The target is the bacterial Holliday junction branch migration complex subunit RuvA.

Here is its sequence: MINHLDGTIEDFDDEVVVLNVNGIGFEILVGRVSGVEIGKSLRLYTVWRFNSEDGYTIFGFETPQESKLLKTITSKVSGVGGKTALSLLKTLTPGQIADAVIHEKAHVFRAVSGIGPKMSERIVLELRDVMAGMPVQPGSIGKSDEIDEARAALRALGFSIGEIEKAFDGIKGKGASSEEIIKHALSRLSK

And here is our starting minibinder, the first baseline: GEEEKEKKAKMALELAKGLRKNAPKFISSDREFRLFKKLMKILAELMGDEEVFEKFKEAFPDVDEVRKNIEKFKEFMKELEEEVEKKQ

Folding the sequences together gives this model.
């Protein structure tokens, strides 16, 4: 349906971003979004859900991987709706979700609000086939997620995009965790 | 060496200041607070004091506890920055 929205952040809180798209303000329930600031330009990859009680709910993510994963989780896992899937993606990166499913770490999903032991096991079971059929291995996804997480942490500390990208030079392809990437980048930024 | 020790101390102070200055951004959501916890772990490592991170985790396990005890959190971060600076 509608794949993404390009707009300017008009308002936000810890759950919602109001994205102004040429005079139309969309209330979007957001997952992982870095650098949220009124007046900033942002593209959100959206998933639109309708129910007769609430009408439309719009979920939004910075990456198409996250929006696609929300769609997959809600279609494959019985009892997981859009808001629960959003909580999952707010707590865990796609790579962390893939890792937990592939290695049958059901307990990882118990850290997510609204997900109990029974649901945790169902997530692992019902997503296993999807993860096994993926053309991209969790390691590749996890690596990208680790760099993105490191970038988000450094942006939150107030470093500019230019400074951060310069500090990341040479890290690509190392297989490092977000903590290792952050520590390495901080060493370069302190000079 | 002395140069490496001096660099770690400088990084620790800069990180402690950055965490305190930008705390409102980090406590805005569970996801942002997870990033804060990662940075606190790095800070404890740079200080050579794992107890700092353990005390932090015990007192402030999630964003809800920080919001519930916001003045205690601010004092914790203030005292931490002062401790890092004193070691300079």

Every structure here is predicted, and every verdict on binding is computed from those structures rather than measured.

Our first mutant carries K8S, K10E and R31Y. Binder K8 has no steady contact, K10 grazes target S190, and R31 grazes target V33 and K90. Under these changes, the predicted interaction is essentially undisturbed, so the baseline stays. The pose shifts and Y31 settles against target T63 and P64, apparently trading contacts without profit.

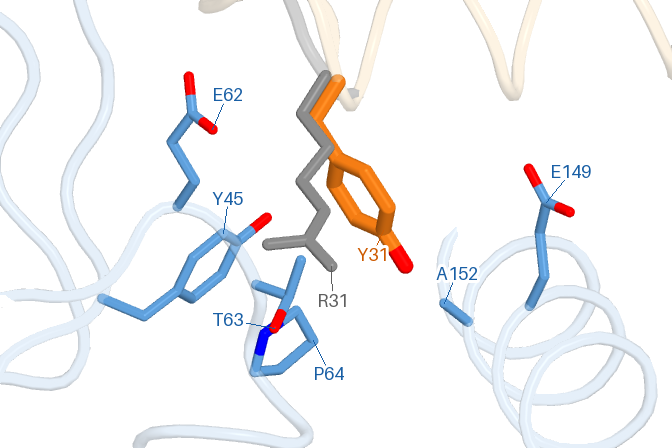
R31Y, with the old side chain gray, the new one orange, and target residues including T63 and P64 blue. In every panel, a dashed line is a polar contact in that particular model; the discussion ignores those that don't recur across predictions.

Next come E14R, F26H and L39V. Binder E14 hydrogen-bonds to target S190, F26 rests on target A156 and L157, and L39 sits against target A153, L157 and I182. This variant is a drop, predicted to bind far worse. No reliable pose emerges. Valine may be too short for that nonpolar patch, but we can't separate the three changes.

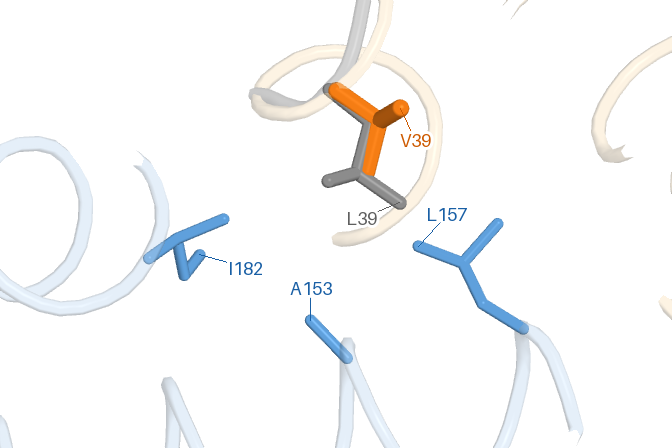
L39V beside target A153, L157 and I182.

Now take N22T, L35N and R67Y. Binder N22 hydrogen-bonds to the backbone of target L157, L35 covers target A152 and A153, and R67 has no steady partner. With these changes, the binder is expected to hold the target far less firmly. Its placement becomes uncertain. Plausibly, threonine misses the backbone bond and polar asparagine suits the alanines poorly.

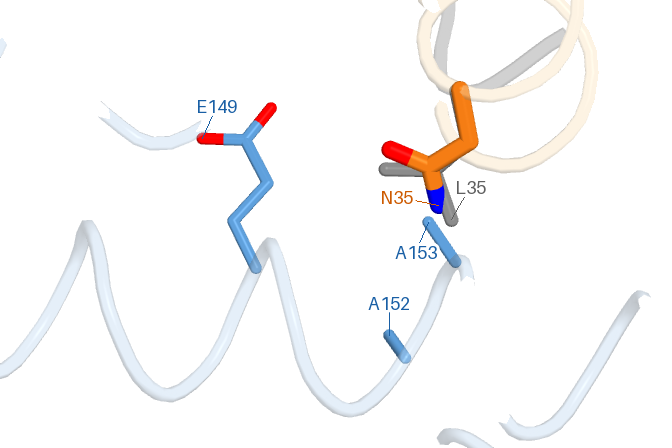
L35N beside target E149, A152 and A153.

Consider E14L, R31Y and L39D, which replace the binder's partner for target S190, its lightly touching arginine, and its leucine against target A153, L157 and I182. The combination badly hurts predicted binding. There is no dependable pose to inspect, but I suspect L39D, since burying a charge among nonpolar side chains is costly.

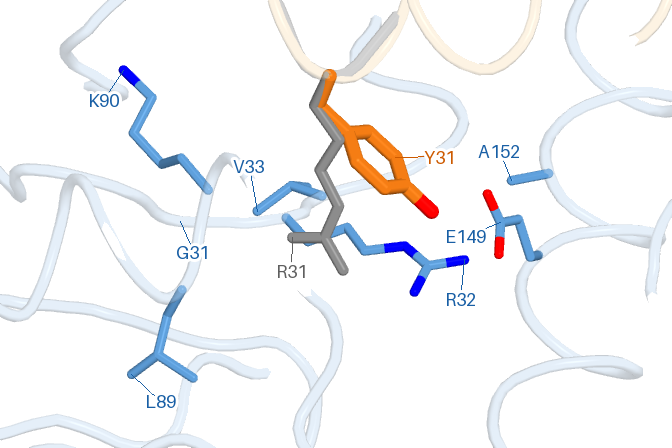
R31Y with target residues including V33, K90, E149 and A152.

Then we have L15Q, R34M and L35I. Binder L15 lies on target L157 and L186, R34 forms a salt bridge with target E149, and L35 covers the two alanines. With these changes, the predicted affinity falls. Q15 only skims its leucines, M34 has no steady contact, and I35 keeps just target A153. Any of these losses could contribute.

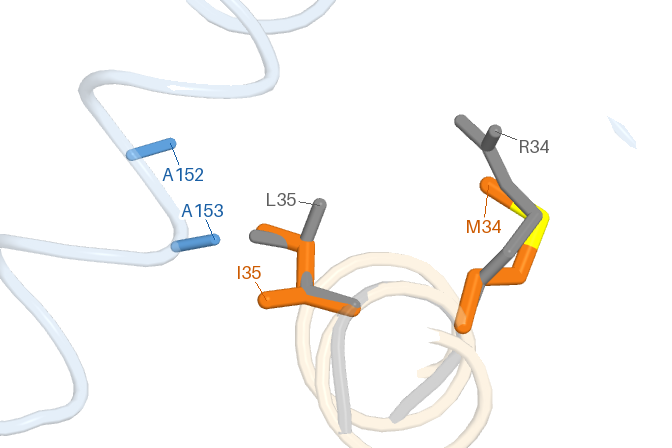
R34M and L35I with target A152 and A153.

What about S29G, L35Y and K41R? Binder S29 brushes target D14, L35 covers target A152 and A153, and K41 pairs with target E179. Here's my read on the prediction: probably no real difference, so we keep the baseline. Y35 retains both alanines and adds target E149, while R41 preserves the salt bridge. Binder L39 loses target A153, perhaps offsetting any gain.

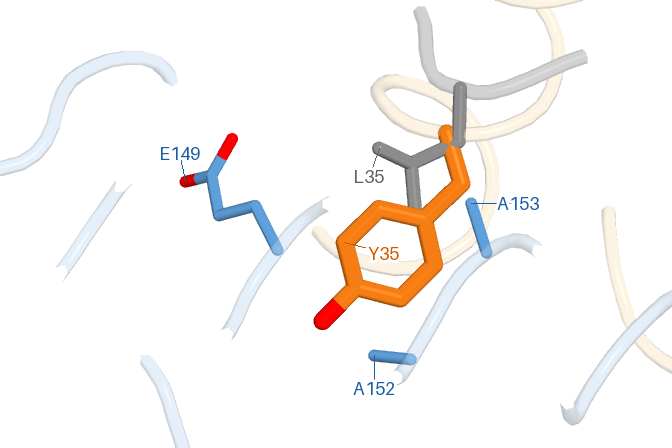
L35Y beside target E149, A152 and A153.

The next mutant combines K25F, R31A and L39A. Binder K25 grazes target R155 and A156, R31 makes only glancing contact, and L39 occupies the nonpolar patch. Due to these changes, the modelled interaction is severely undermined. No trustworthy pose results. Alanine would leave much of leucine's space empty, which again suggests that position 39 matters.

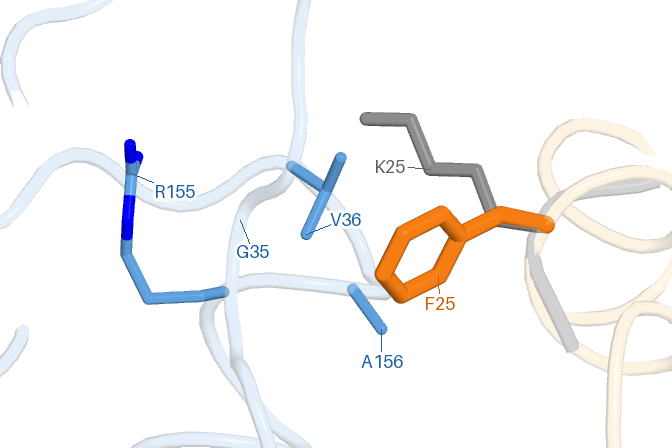
K25F with target G35, V36, R155 and A156.

Now S28K, L39N and R67Y. Binder S28 brushes target D14, L39 meets target A153, L157 and I182, and R67 has no steady contact. This variant is a drop, with weaker binding predicted. N39 keeps target L157 and hydrogen-bonds to the backbone of target A153, but loses I182. That bond may partly compensate for the missing nonpolar bulk.

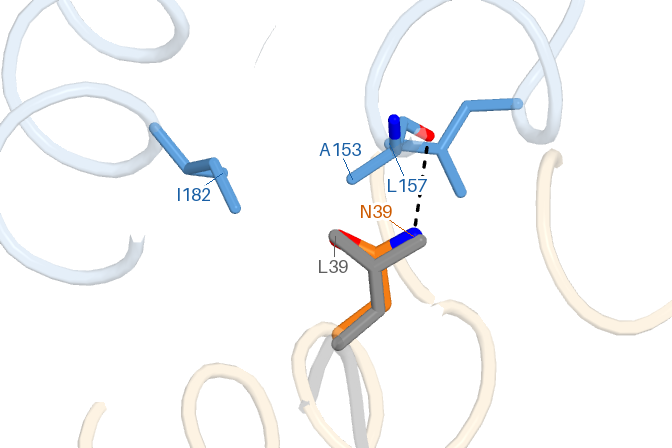
L39N beside target A153, L157 and I182.

Let's try M11W, L35Y and R67T. Binder M11 lies against target L186 and S187, L35 is on the alanines, and R67 is unengaged. With this set, the modelled binder holds the target far less firmly. It finds no convincing pose. Since L35Y was tolerated earlier, my suspicion falls on tryptophan, which may be too bulky for a site that fits flexible methionine.

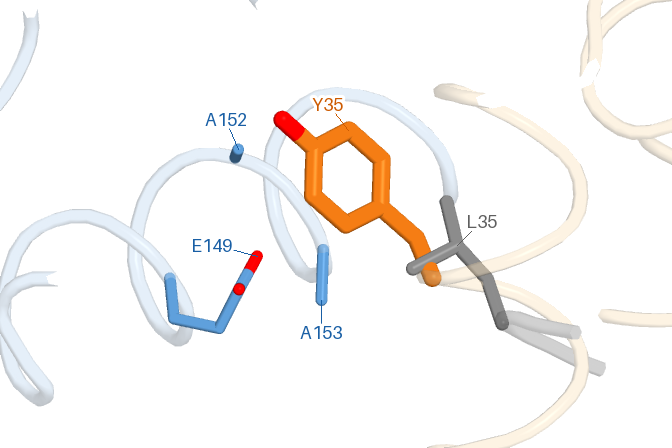
L35Y with target E149, A152 and A153.

Here are E14T, F26V and S28N. Binder E14 bonds to target S190, F26 covers target A156 and L157, and S28 skims target D14. Together they are about neutral for predicted binding, and the baseline stands. In a shifted pose, T14 keeps the hydrogen bond and adds target F159, while V26 loses contact. Either the ring at 26 is dispensable, it seems, or T14 compensates.

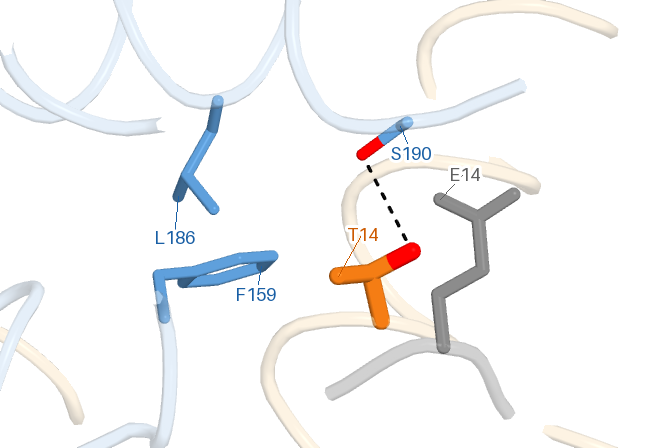
E14T beside target F159, L186 and S190.

We move to K7I, F26L and R31Y. Binder K7 hydrogen-bonds to target S187, F26 covers target A156 and L157, and R31 hardly engages. With these changes, the computed affinity stays about where it was, and none is kept. I7 loses the bond, L26 retains only target A156, and Y31 grazes target A152. A new bond from binder K10 to the backbone of target S190 may balance the losses.

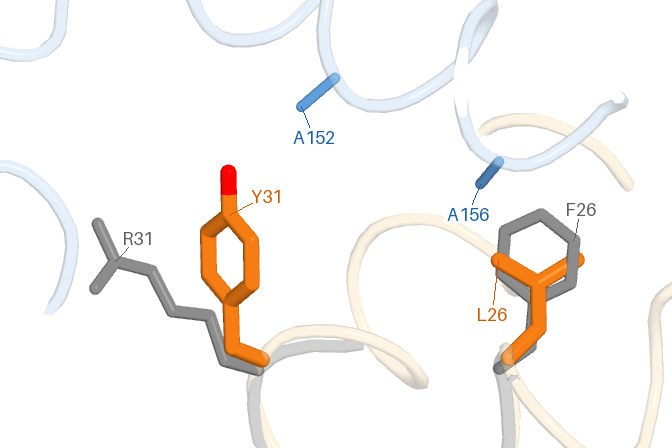
R31Y and F26L with target A152 and A156.

Next are K25E, F26I and R34Q. Binder K25 skims target R155 and A156, F26 rests on target A156 and L157, and R34 pairs with target E149. Here's my read on this prediction: probably a loss in affinity. E25 and Q34 have no steady contacts, I26 keeps only target A156, and binder L35 loses target A153. The likely cost is thinner packing plus an unreplaced salt bridge.

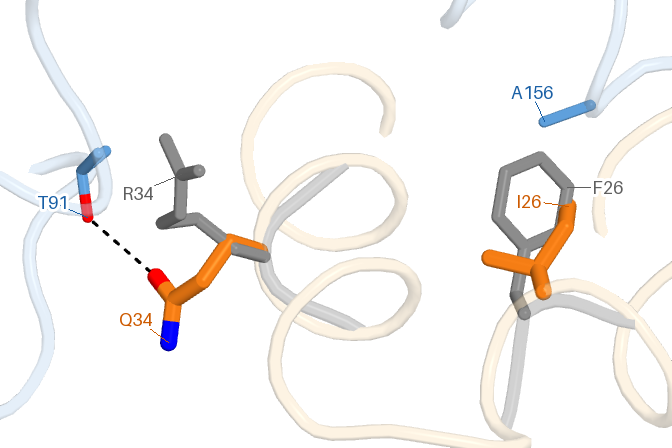
R34Q and F26I with target T91 and A156.

Now consider G18R, R34Y and K38M. Binder G18 just reaches target L157. R34 and K38 both form salt bridges with target E149, and K38 also contacts target S178 and E179. Due to these changes, the predicted interaction is reinforced, and this mutant becomes the baseline.

R18 hydrogen-bonds to the backbone of target L157 and lies along L157 and F159. Y34 meets target K105, H107 and E149, while M38 rests on target E179 and I182. Broader packing plausibly outweighs the lost salt bridges, though no single change can claim the credit.

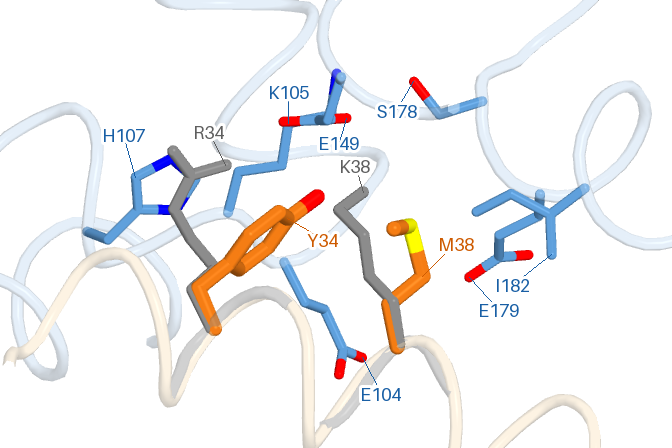
R34Y and K38M with target residues including K105, H107, E149, E179 and I182.

From there we try E14D, R18E and Y34F. Binder E14 now only grazes target F159 and S190, R18 bonds to target L157, and Y34 touches target K105, H107 and E149. This variant is a drop, expected to bind far worse. D14 bonds to target S190, but E18 scarcely reaches target L157 and F34 keeps only target E149. I suspect R18E especially, because glutamate cannot donate arginine's hydrogen bond.

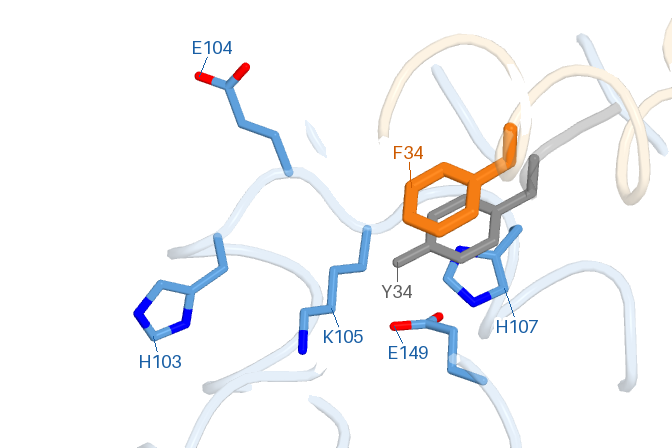
Y34F with target residues including K105, H107 and E149.

Take E14L, K25R and R31Y. Binder E14 grazes target F159 and S190, K25 rests on target A156, and R31 skims target H107, E149 and A152. With these changes, the binder is predicted to hold the target more firmly, so all three join the baseline.

L14 nestles against target F159, L189 and S190, and Y31 against target H107 and A152. R25 hydrogen-bonds to the backbone of target R155, and binder R18 adds a bond to that of target G158. Glancing contacts appear to have become useful ones. E14L and R31Y appeared earlier alongside L39D, which may have masked their value.

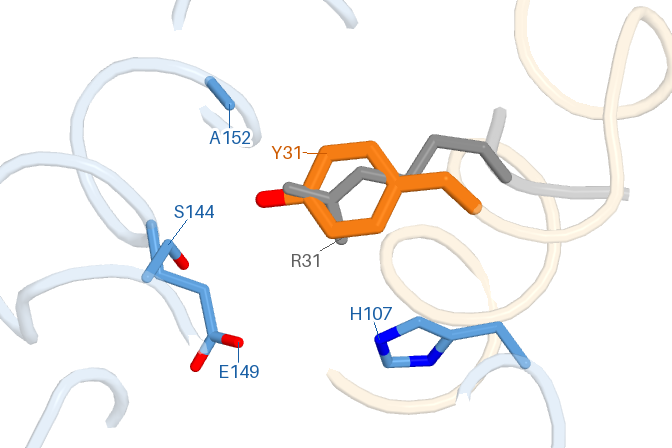
R31Y beside target H107, S144, E149 and A152.

How about E6K, Y34R and D64E? Binder E6 has no steady partner, and D64 brushes target P117. Y34 now lies against target E104, K105 and H107 and hydrogen-bonds to target E149. The changes are roughly neutral for modelled binding, so the baseline remains. None of the new residues makes steady contact, though binder K41 regains packing against target E179. For all its contacts, Y34 seems dispensable here.

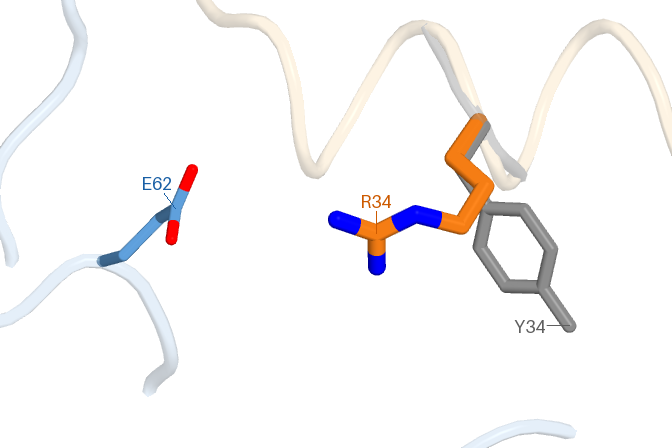
Y34R with target E62.

Now L15I, N22V and Y34W. Binder L15 spans target L157 and L186, N22 bonds to the backbone of target L157, and Y34 sits by target H107 and E149. With these changes, the predicted affinity falls sharply. W34 keeps its packing partners and bonds to the backbone of target E104. But I15 and binder F26 lose target L157, V22 cannot make the side-chain hydrogen bond, and binder R25 loses its own. A loosened grip around target L157 is the likeliest explanation.

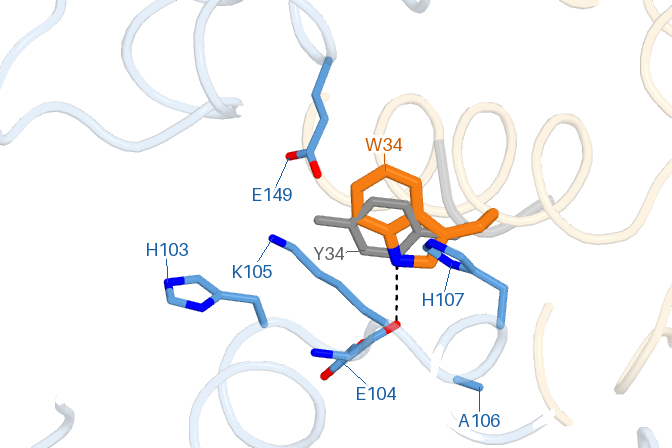
Y34W with target residues including E104, K105, H107 and E149.

Then come L35H, K37A and I42V. Binder L35 covers the alanines, K37 pairs with target E121, and I42 touches target E179, I182 and K183. My read on the prediction: probably a loss in affinity, so the baseline holds. H35 and V42 keep the same neighbours, but the salt bridge to target E121 disappears, as does binder K41's to target E179. Those losses may matter, as may a more polar residue at 35 and a smaller one at 42.

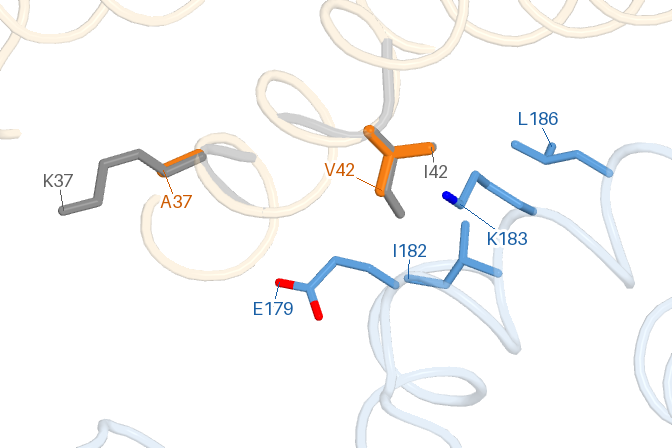
I42V and K37A with target E179, I182, K183 and L186.

The best design therefore carries E14L, G18R, K25R, R31Y, R34Y and K38M. It has a confidently modelled interface and is predicted to bind far better than the start.

Here is its sequence: GEEEKEKKAKMALLLAKRLRKNAPRFISSDYEFYLFKMLMKILAELMGDEEVFEKFKEAFPDVDEVRKNIEKFKEFMKELEEEVEKKQ

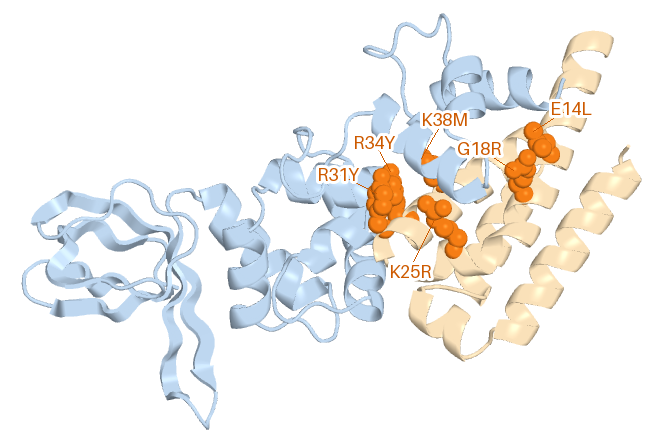
The whole final complex, with the target pale blue, the binder pale orange, and side chains that differ from the start as orange spheres.

So what does RuvA want from a binder? The predictions favor a nonpolar core spread over two helices. Binder M11, L15, L19, L35, M38, L39 and I42 cover the target surface around A153, L157, I182 and L186, with L14 extending it to target F159. Leucine at 39 has the most consistent support, since every mutant replacing it fares worse, although always with other changes alongside.

They also favor hydrogen-bond donors, binder R18, N22 and R25, that reach the target's backbone at R155, L157 and G158. At the rim, they favor a tyrosine at binder 31 against target H107, and salt bridges from binder K37 and K41 to target E121 and E179. Binder positions 26 and 34 look more forgiving, and 35 can accept tyrosine.

As far as grouped changes let us tell, the predictions argue against small or polar residues at binder 39, glutamine or isoleucine at 15, asparagine or histidine at 35, and a bulky ring at 11. They also argue against an acid at 18 or a short, branched side chain at 22, where the binder needs to reach the target's backbone.